# Side-chain requirements for a nanobody against FlgN

A binder for this site on the FlgN protein of Chitinophaga must cover greasy side chains without stranding the charges around them. The surface is helical, and its nonpolar residues, F51, F52, L108 and L109, lie between a basic group (R55, K58, R62) and an acidic one (D112, D115, D119). Burying nonpolar surface is generally favourable, but a charge stripped of water needs a polar partner.

The target sequence is: MKNELCEMLHQNEAWKEILKQLENENIFFKTKLTDILTTDLPKVQLAHLEFFQSRFLKMDSRIGLLRHEIREYTILLKQQTGSLEQEFLNRYKNLRENIFSIRESFQLLRADFQDYLSDAFPGISAKHIG

The starting design, a 117-residue nanobody, is: DVQLVESGGGVVQPGGSLRLSCVASGYISSDSRVGWYRQAPGKEREKVAHIIGLSIAHYADSAKGRFTISRDESKNTVYLQMNSLRPEDTAAYYCRAYDPDDGEEYWGQGTLVTVSS

Here is the predicted structure of the unmutated complex.
């Protein structure tokens, strides 16, 4: 019981760190995208970059919502006395699944943007520490 | 639930052309990633091309300049136009769709392309 609570609190801190890493990578790609947008671009390339900008902005919203959910869950978990209820275990499972999902989505967004930049802007690298 | 059905495969001589179609039975988001993969006998499956949204296309080196991927959202269909076909393009070709909003992945059953004299 106490070990489960301690493990969940440690896991919540690990999830916060994962989200911080995703946020930092998202900022890096948004900055690179902004730099490209300051150049004179054909309409097709502009539309493509605006598509990716929208995806990175949606990622910001997902990170923010999930960070809030983890914070709220951490507060509730610290208020627990005695054994953990099934509701807290279900919320923990849902948070774990959402963390996995957001990481998978970001990995694909990164790969797709890197592929696009390689094709459309061969002199500009979107390579990032992988 | 989404089902992908490929068509347009067949037997063609070197230098010939084929157009593959991938029709989806169900909703695929306009933000979805749809691609063509192929697997030759005794080889691993490899990406040929993908399209993201309506027009952002990317090609494997083996396909660049010869193949064109396109999407017709009104027909819920993705095409692969294959020109200047070579014997090494002989493979089963598979359509794959990925919806980034729900993380769902779908594969078709494949269509066979044979390039031989």
């Amino acid at each position: 019981m106490k070990n489960e609570l301690c493990e969940m609190l440690h896991q919540n801190e690990a999830w916060k760190e994962i989200l911080k890493q995703l946020e930092n990578e998202n900022i890096f790609f948004k900055t690179k995208l902004t730099d490209i947008l300051t150049t004179d671009l054909p309409k097709v390339q502009l539309a493509h970059l605006e598509f990716f900008q929208s995806r990175f902005l949606k990622m910001d919203s997902r990170i923010g919502l999930l960070r809030h959910e983890i914070r709220e869950y951490t507060i509730l978990l610290k208020q627990q006395t005695g054994s953990l209820e099934q509701e807290f275990l279900n919320r923990y499972k849902n948070l774990r699944e959402n963390i996995f999902s957001i990481r998978e989505s970001f990995q694909l967004l990164r790969a797709d943007f890197q592929d696009y930049l390689s094709d459309a802007f061969p002199g500009i690298s979107a390579k990032h520490i992988g | 639930d989404v089902q992908l059905v490929e068509s347009g495969g067949g037997v063609v001589q070197p230098g010939g052309s084929l157009r593959l179609s991938c029709v989806a039975s169900g909703y695929i988001s306009s933000d979805s990633r749809v691609g063509w993969y192929r697997q030759a006998p005794g080889k691993e499956r490899e990406k040929v091309a993908h399209i993201i949204g309506l027009s952002i296309a990317h090609y494997a080196d083996s396909a660049k300049g010869r193949f064109t991927i396109s999407r017709d959202e009104s027909k819920n269909t993705v095409y692969l136009q294959m020109n200047s076909l070579r014997p090494e393009d002989t493979a089963a070709y598979y359509c794959r769709a990925y919806d980034p909003d729900d993380g769902e992945e779908y594969w078709g059953q494949g269509t066979l392309v044979t390039v031989s004299s």

Numbering is sequential along each chain, not by an antibody scheme. All structures and binding effects here are computed, and however credible they seem, none has been measured. Each step mutates the baseline, meaning the best design so far, and is judged against it.

Step 1. I56P, in the binder's CDR2, is predicted to bind far worse. The original isoleucine rests against target H48, F51 and F52, whereas the variant cannot be placed reliably on the target. Proline has less reach and constrains the backbone, so it probably cannot reproduce isoleucine's fit against these rings.

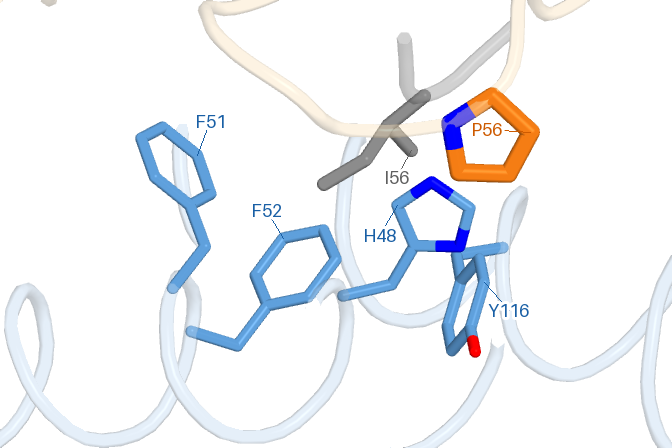
I56P beside target H48, F51, F52 and Y116, with the old side chain gray, the new one orange and target residues blue. Each close-up shows one of several predicted models, with close polar atoms joined by dashes; the description keeps to bonds found in a majority of the models.

Step 2. I56L and H58N, both in CDR2, are together expected to make a much weaker binder. In the baseline, I56 covers the aromatic cluster, while H58 lies against target D115 and hydrogen-bonds to D119. No dependable binding arrangement emerges for the variant, and this step alone cannot divide the loss between the mutations.

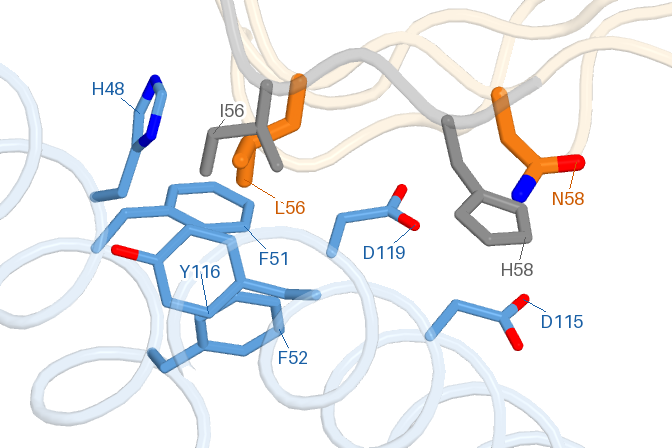
I56L and H58N with target H48, F51, F52, D115, Y116 and D119.

Step 3. D101R, in CDR3, is predicted to impair binding. The aspartate forms a salt bridge with target R55, and with arginine in its place the complex becomes uncertain. A likely reason is repulsion, since the mutation brings a positive charge to the basic side of the site.

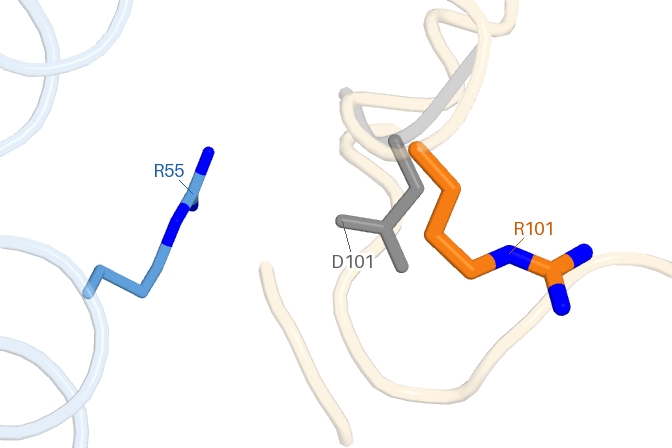
D101R with target R55.

Step 4. With I56L alone, the design is predicted to bind far worse. Isoleucine's contacts with target H48, F51 and F52 again give way to an unresolved complex, so this mutation could suffice to explain step 2. Leucine has the same size and similar hydrophobicity but branches one carbon farther from the backbone, which suggests that position 56 depends on exact shape.

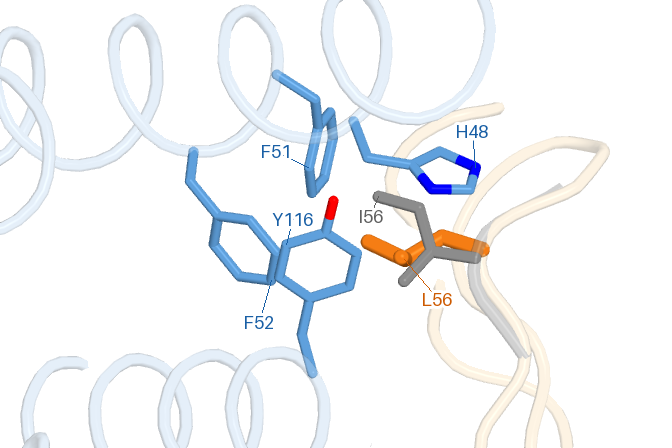
I56L with target H48, F51, F52 and Y116.

Step 5. Combining D31L in CDR1 with P100K in CDR3 is predicted to impair binding severely. Beforehand, D31 touches target F51 and forms salt bridges with R55 and K58, and P100 leans on R55. The variant has no trustworthy placement. Removing an acid and adding a base next to the same positive residues could each be costly.

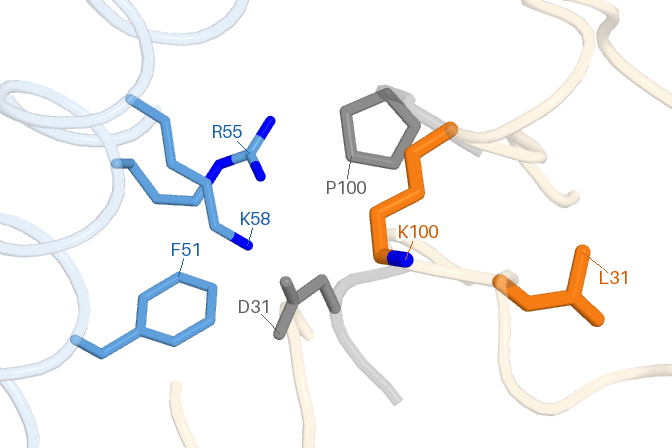
D31L and P100K laid onto the earlier design's pose, with target F51, R55 and K58.

Step 6. D31N in CDR1, paired with H58R in CDR2, is expected to give a weaker binder. Asparagine lacks the charge with which D31 pairs with target R55 and K58. Arginine might seem suited to target D115 and D119, but it is longer and more flexible than the histidine that contacts them. With the new complex poorly defined, neither mutation can be singled out.

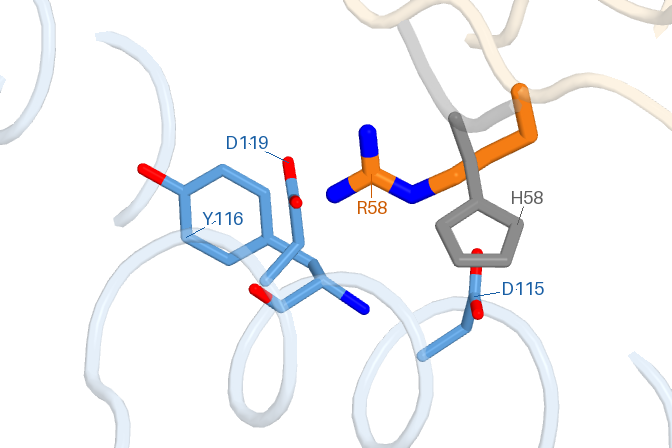
H58R with target D115, Y116 and D119.

Step 7. R33H, in CDR1, is predicted to improve binding and becomes the baseline. Histidine keeps arginine's contact with target L108 and replaces its salt bridge to D112 with a hydrogen bond. Elsewhere, binder D31 loses contact with F51, and P100 with R55. These changes do not obviously explain the gain, although a compact, largely neutral ring may be easier to bury beside a leucine.

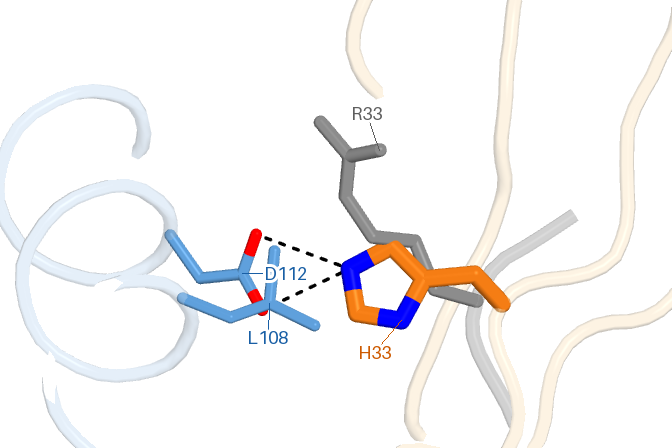
R33H with target L108 and D112.

Step 8. A design carrying H50N and I52R in CDR2 is expected to be a far weaker binder. H50 only grazes target D112, but I52 sits against F51, F52 and D112. No convincing complex is found after the change. Forcing a charge against two phenylalanines is the more obvious liability, though the mutations are not tested separately.

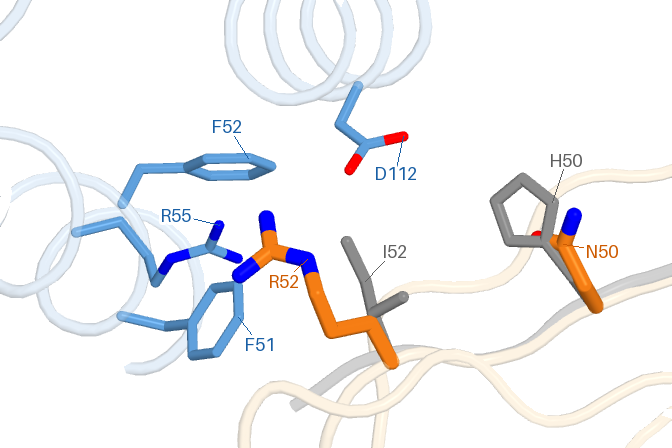
I52R and H50N laid onto the earlier design's pose, with target F51, F52, R55 and D112.

Step 9. P100Y, in CDR3, is predicted to bind far better and is carried forward. In the baseline, proline touches target L108 and makes a backbone hydrogen bond to S105. Tyrosine keeps both, extends to F51, R55, L109 and D112, and adds a hydrogen bond to D112 and a backbone one to R62. Its ring plausibly fills nonpolar space while its hydroxyl satisfies a neighbouring acid. Binder D31 also regains F51, and H50 and framework K47 engage D115, although H33 slips off L108.

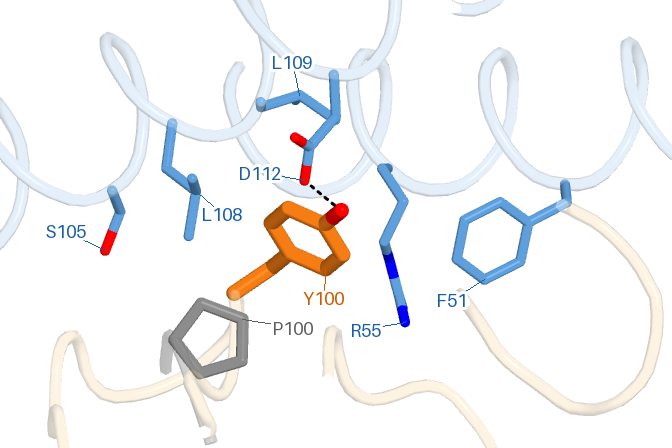
P100Y with target F51, R55, S105, L108, L109 and D112.

Step 10. L54Y, in CDR2, leaves predicted binding essentially unchanged, and the baseline stands. Neither leucine nor tyrosine makes a lasting contact with the target here, so the larger ring presumably has nothing to act on.

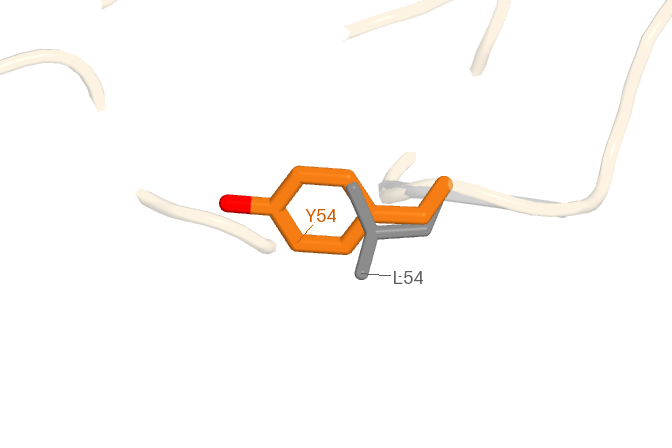
L54Y, with no target residue close enough to be drawn.

Step 11. I52L together with L54Y, both in CDR2, is expected to be a stronger binder, and the pair enters the baseline. Position 52 exchanges contact with target F51 and D112 for contact with F51 and F52, a better chemical match for a hydrocarbon side chain. Y54 stays clear of the target and is neutral alone, so I52L probably supplies the gain, although the two could cooperate. Elsewhere, binder D31 shifts from F51 to R55, H33 returns to L108 and H50 meets D112, while backbone hydrogen bonds from Y100 to S105 and from D102 to S101 disappear.

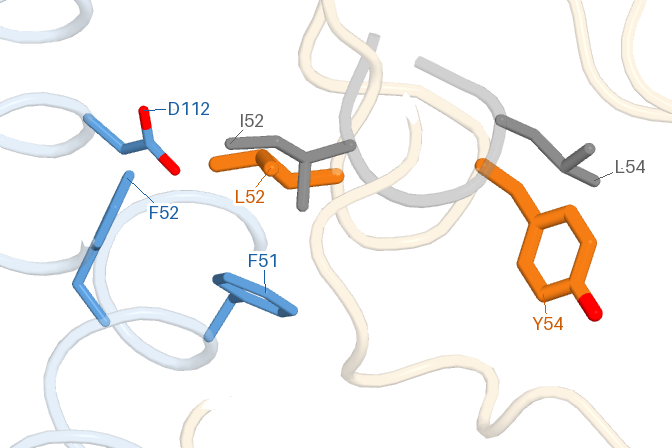
I52L and L54Y with target F51, F52 and D112.

Step 12. With D102R in CDR3, the design is predicted to bind about as well as the baseline, which is retained. Aspartate only brushes target R62 and S101, and arginine just R62, while binder Y100 loses its close fit against D112. Position 102 seems too peripheral for even a charge reversal to matter much.

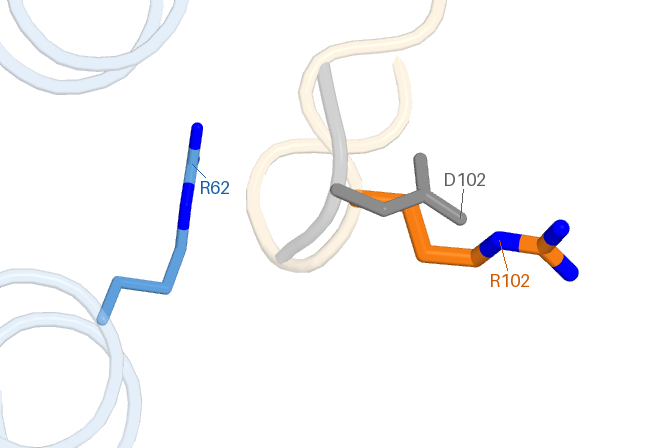
D102R with target R62.

Step 13. D101N, in CDR3, makes no appreciable difference to predicted binding and is not adopted. Asparagine gives up the contact and salt bridge with target R55, stays against K58 and gains a backbone hydrogen bond to R62. Binder Y100 again sits less closely on D112. The salt bridge thus appears dispensable in this baseline, suggesting that the loss in step 3 reflects the arginine introduced more than the acid removed.

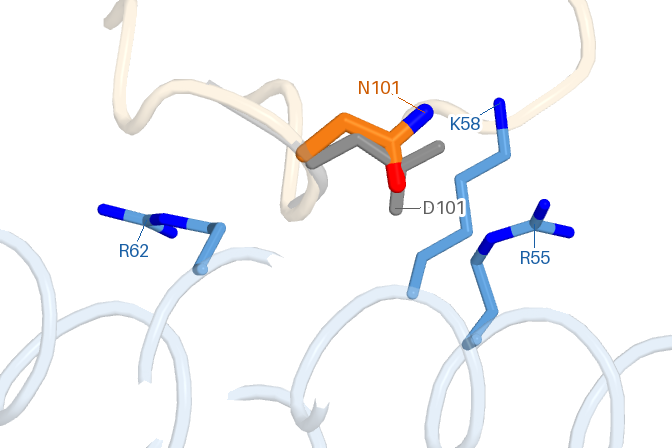
D101N with target R55, K58 and R62.

Step 14. L52I in CDR2, combined with Y98I in CDR3, is predicted to bind worse. The restored I52 touches target D112 as well as F51 and F52. Y98 lies along S105 and L108 and hydrogen-bonds to the side chain and backbone of S105, whereas isoleucine, with no hydroxyl, keeps only L108. Binder K47 and H50 also lose D112, and new backbone bonds from Y100 and D101 evidently do not compensate. Either mutation could contribute to the loss.

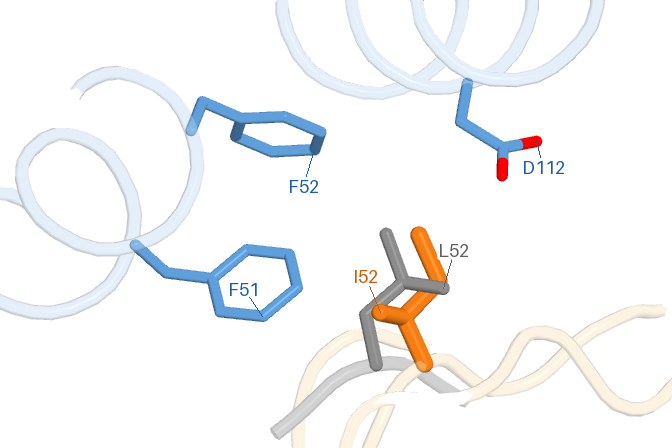
L52I with target F51, F52 and D112.

Step 15. S55Y, in CDR2, is expected to yield neither a stronger nor a weaker binder, so serine stays. Its hydrogen bond to target H48 is replaced by tyrosine resting against the same residue, and the two interactions appear to be of similar value.

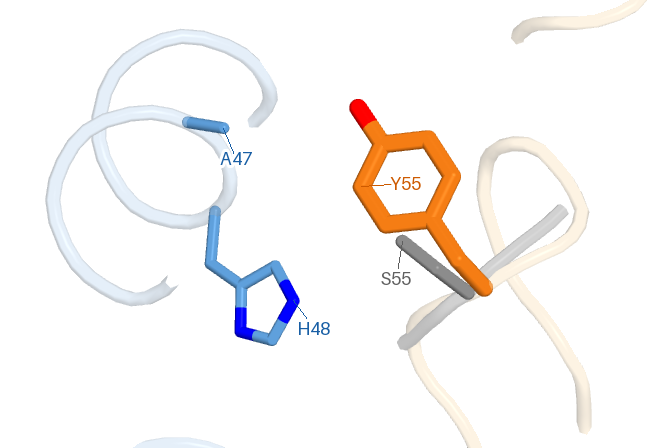
S55Y with target A47 and H48.

Step 16. Y100T, in CDR3, is predicted to impair binding greatly. Threonine makes backbone hydrogen bonds to target R62 and S105 but loses all of tyrosine's side-chain contacts with F51, R55, L108, L109 and D112. Binder K47 loses its salt bridges to D112 and D115, and D31 switches from R55 to K58. As threonine also has a hydroxyl, the result points to the bulk and reach of the ring as what matters.

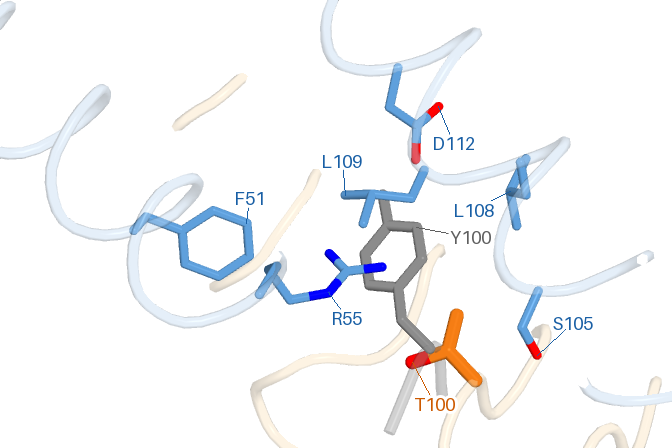
Y100T with target F51, R55, S105, L108, L109 and D112.

Step 17. Y98N and D101E, both in CDR3, are expected to produce a weaker binder. Asparagine keeps target L108 but loses tyrosine's contact and hydrogen bonds with S105. Glutamate moves the salt bridge from R55 to K58. Several backbone hydrogen bonds form along the loop, while binder K47 and H50 lose D112. Because step 14 also replaces Y98 and loses the same S105 interactions, that tyrosine is the likelier cause, though it is never mutated alone.

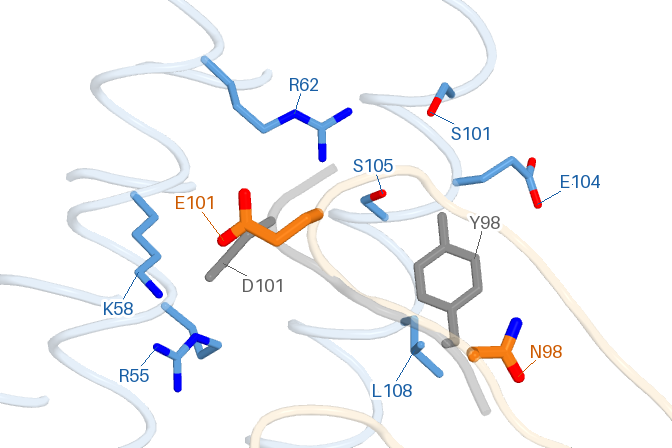
D101E and Y98N with target R55, K58, R62, S101, E104, S105 and L108.

The best design overall comes from step 11 and carries R33H, I52L, L54Y and P100Y. Its interface is modelled with confidence, and it is predicted to bind far better than the starting design.

Its sequence is: DVQLVESGGGVVQPGGSLRLSCVASGYISSDSHVGWYRQAPGKEREKVAHILGYSIAHYADSAKGRFTISRDESKNTVYLQMNSLRPEDTAAYYCRAYDYDDGEEYWGQGTLVTVSS

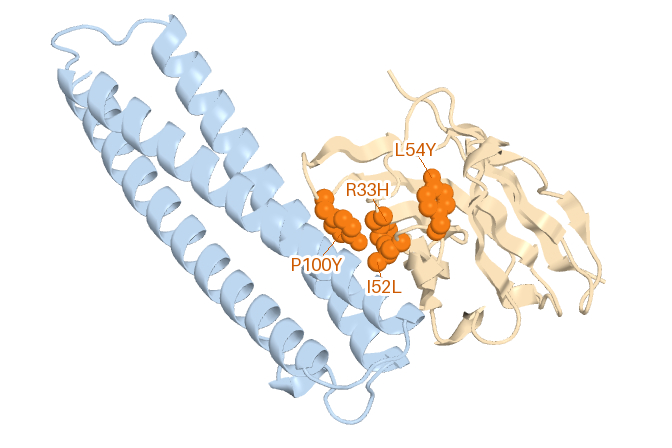
The whole final complex, with the target pale blue, the binder pale orange and side chains that differ from the start as orange spheres.

Against this target, the predictions favour closely fitted nonpolar side chains supported by polar groups that reach the surrounding residues. Binder position 100 calls for a large ring, with tyrosine spanning target F51, L108 and L109 and hydrogen-bonding to D112. The target's aromatic cluster is best served by isoleucine at 56 and, apparently, leucine at 52, so these isomers should not be treated as interchangeable. Histidine is preferred to arginine at 33, and tyrosine at 98 seems worth keeping for its bonds to target S105.

Around this core, the favoured design sets binder D31 and D101 against the basic side, and K47, H50 and H58 against the acidic side, although most of these are not tested singly. Positions 54, 55 and 102 tolerate the substitutions tried, and 101 accepts a neutral amide. The predictions argue against proline or leucine at 56, a small side chain at 100 and a positive charge facing target R55, and, less certainly, against removing the acid at 31 or placing a charge at 52.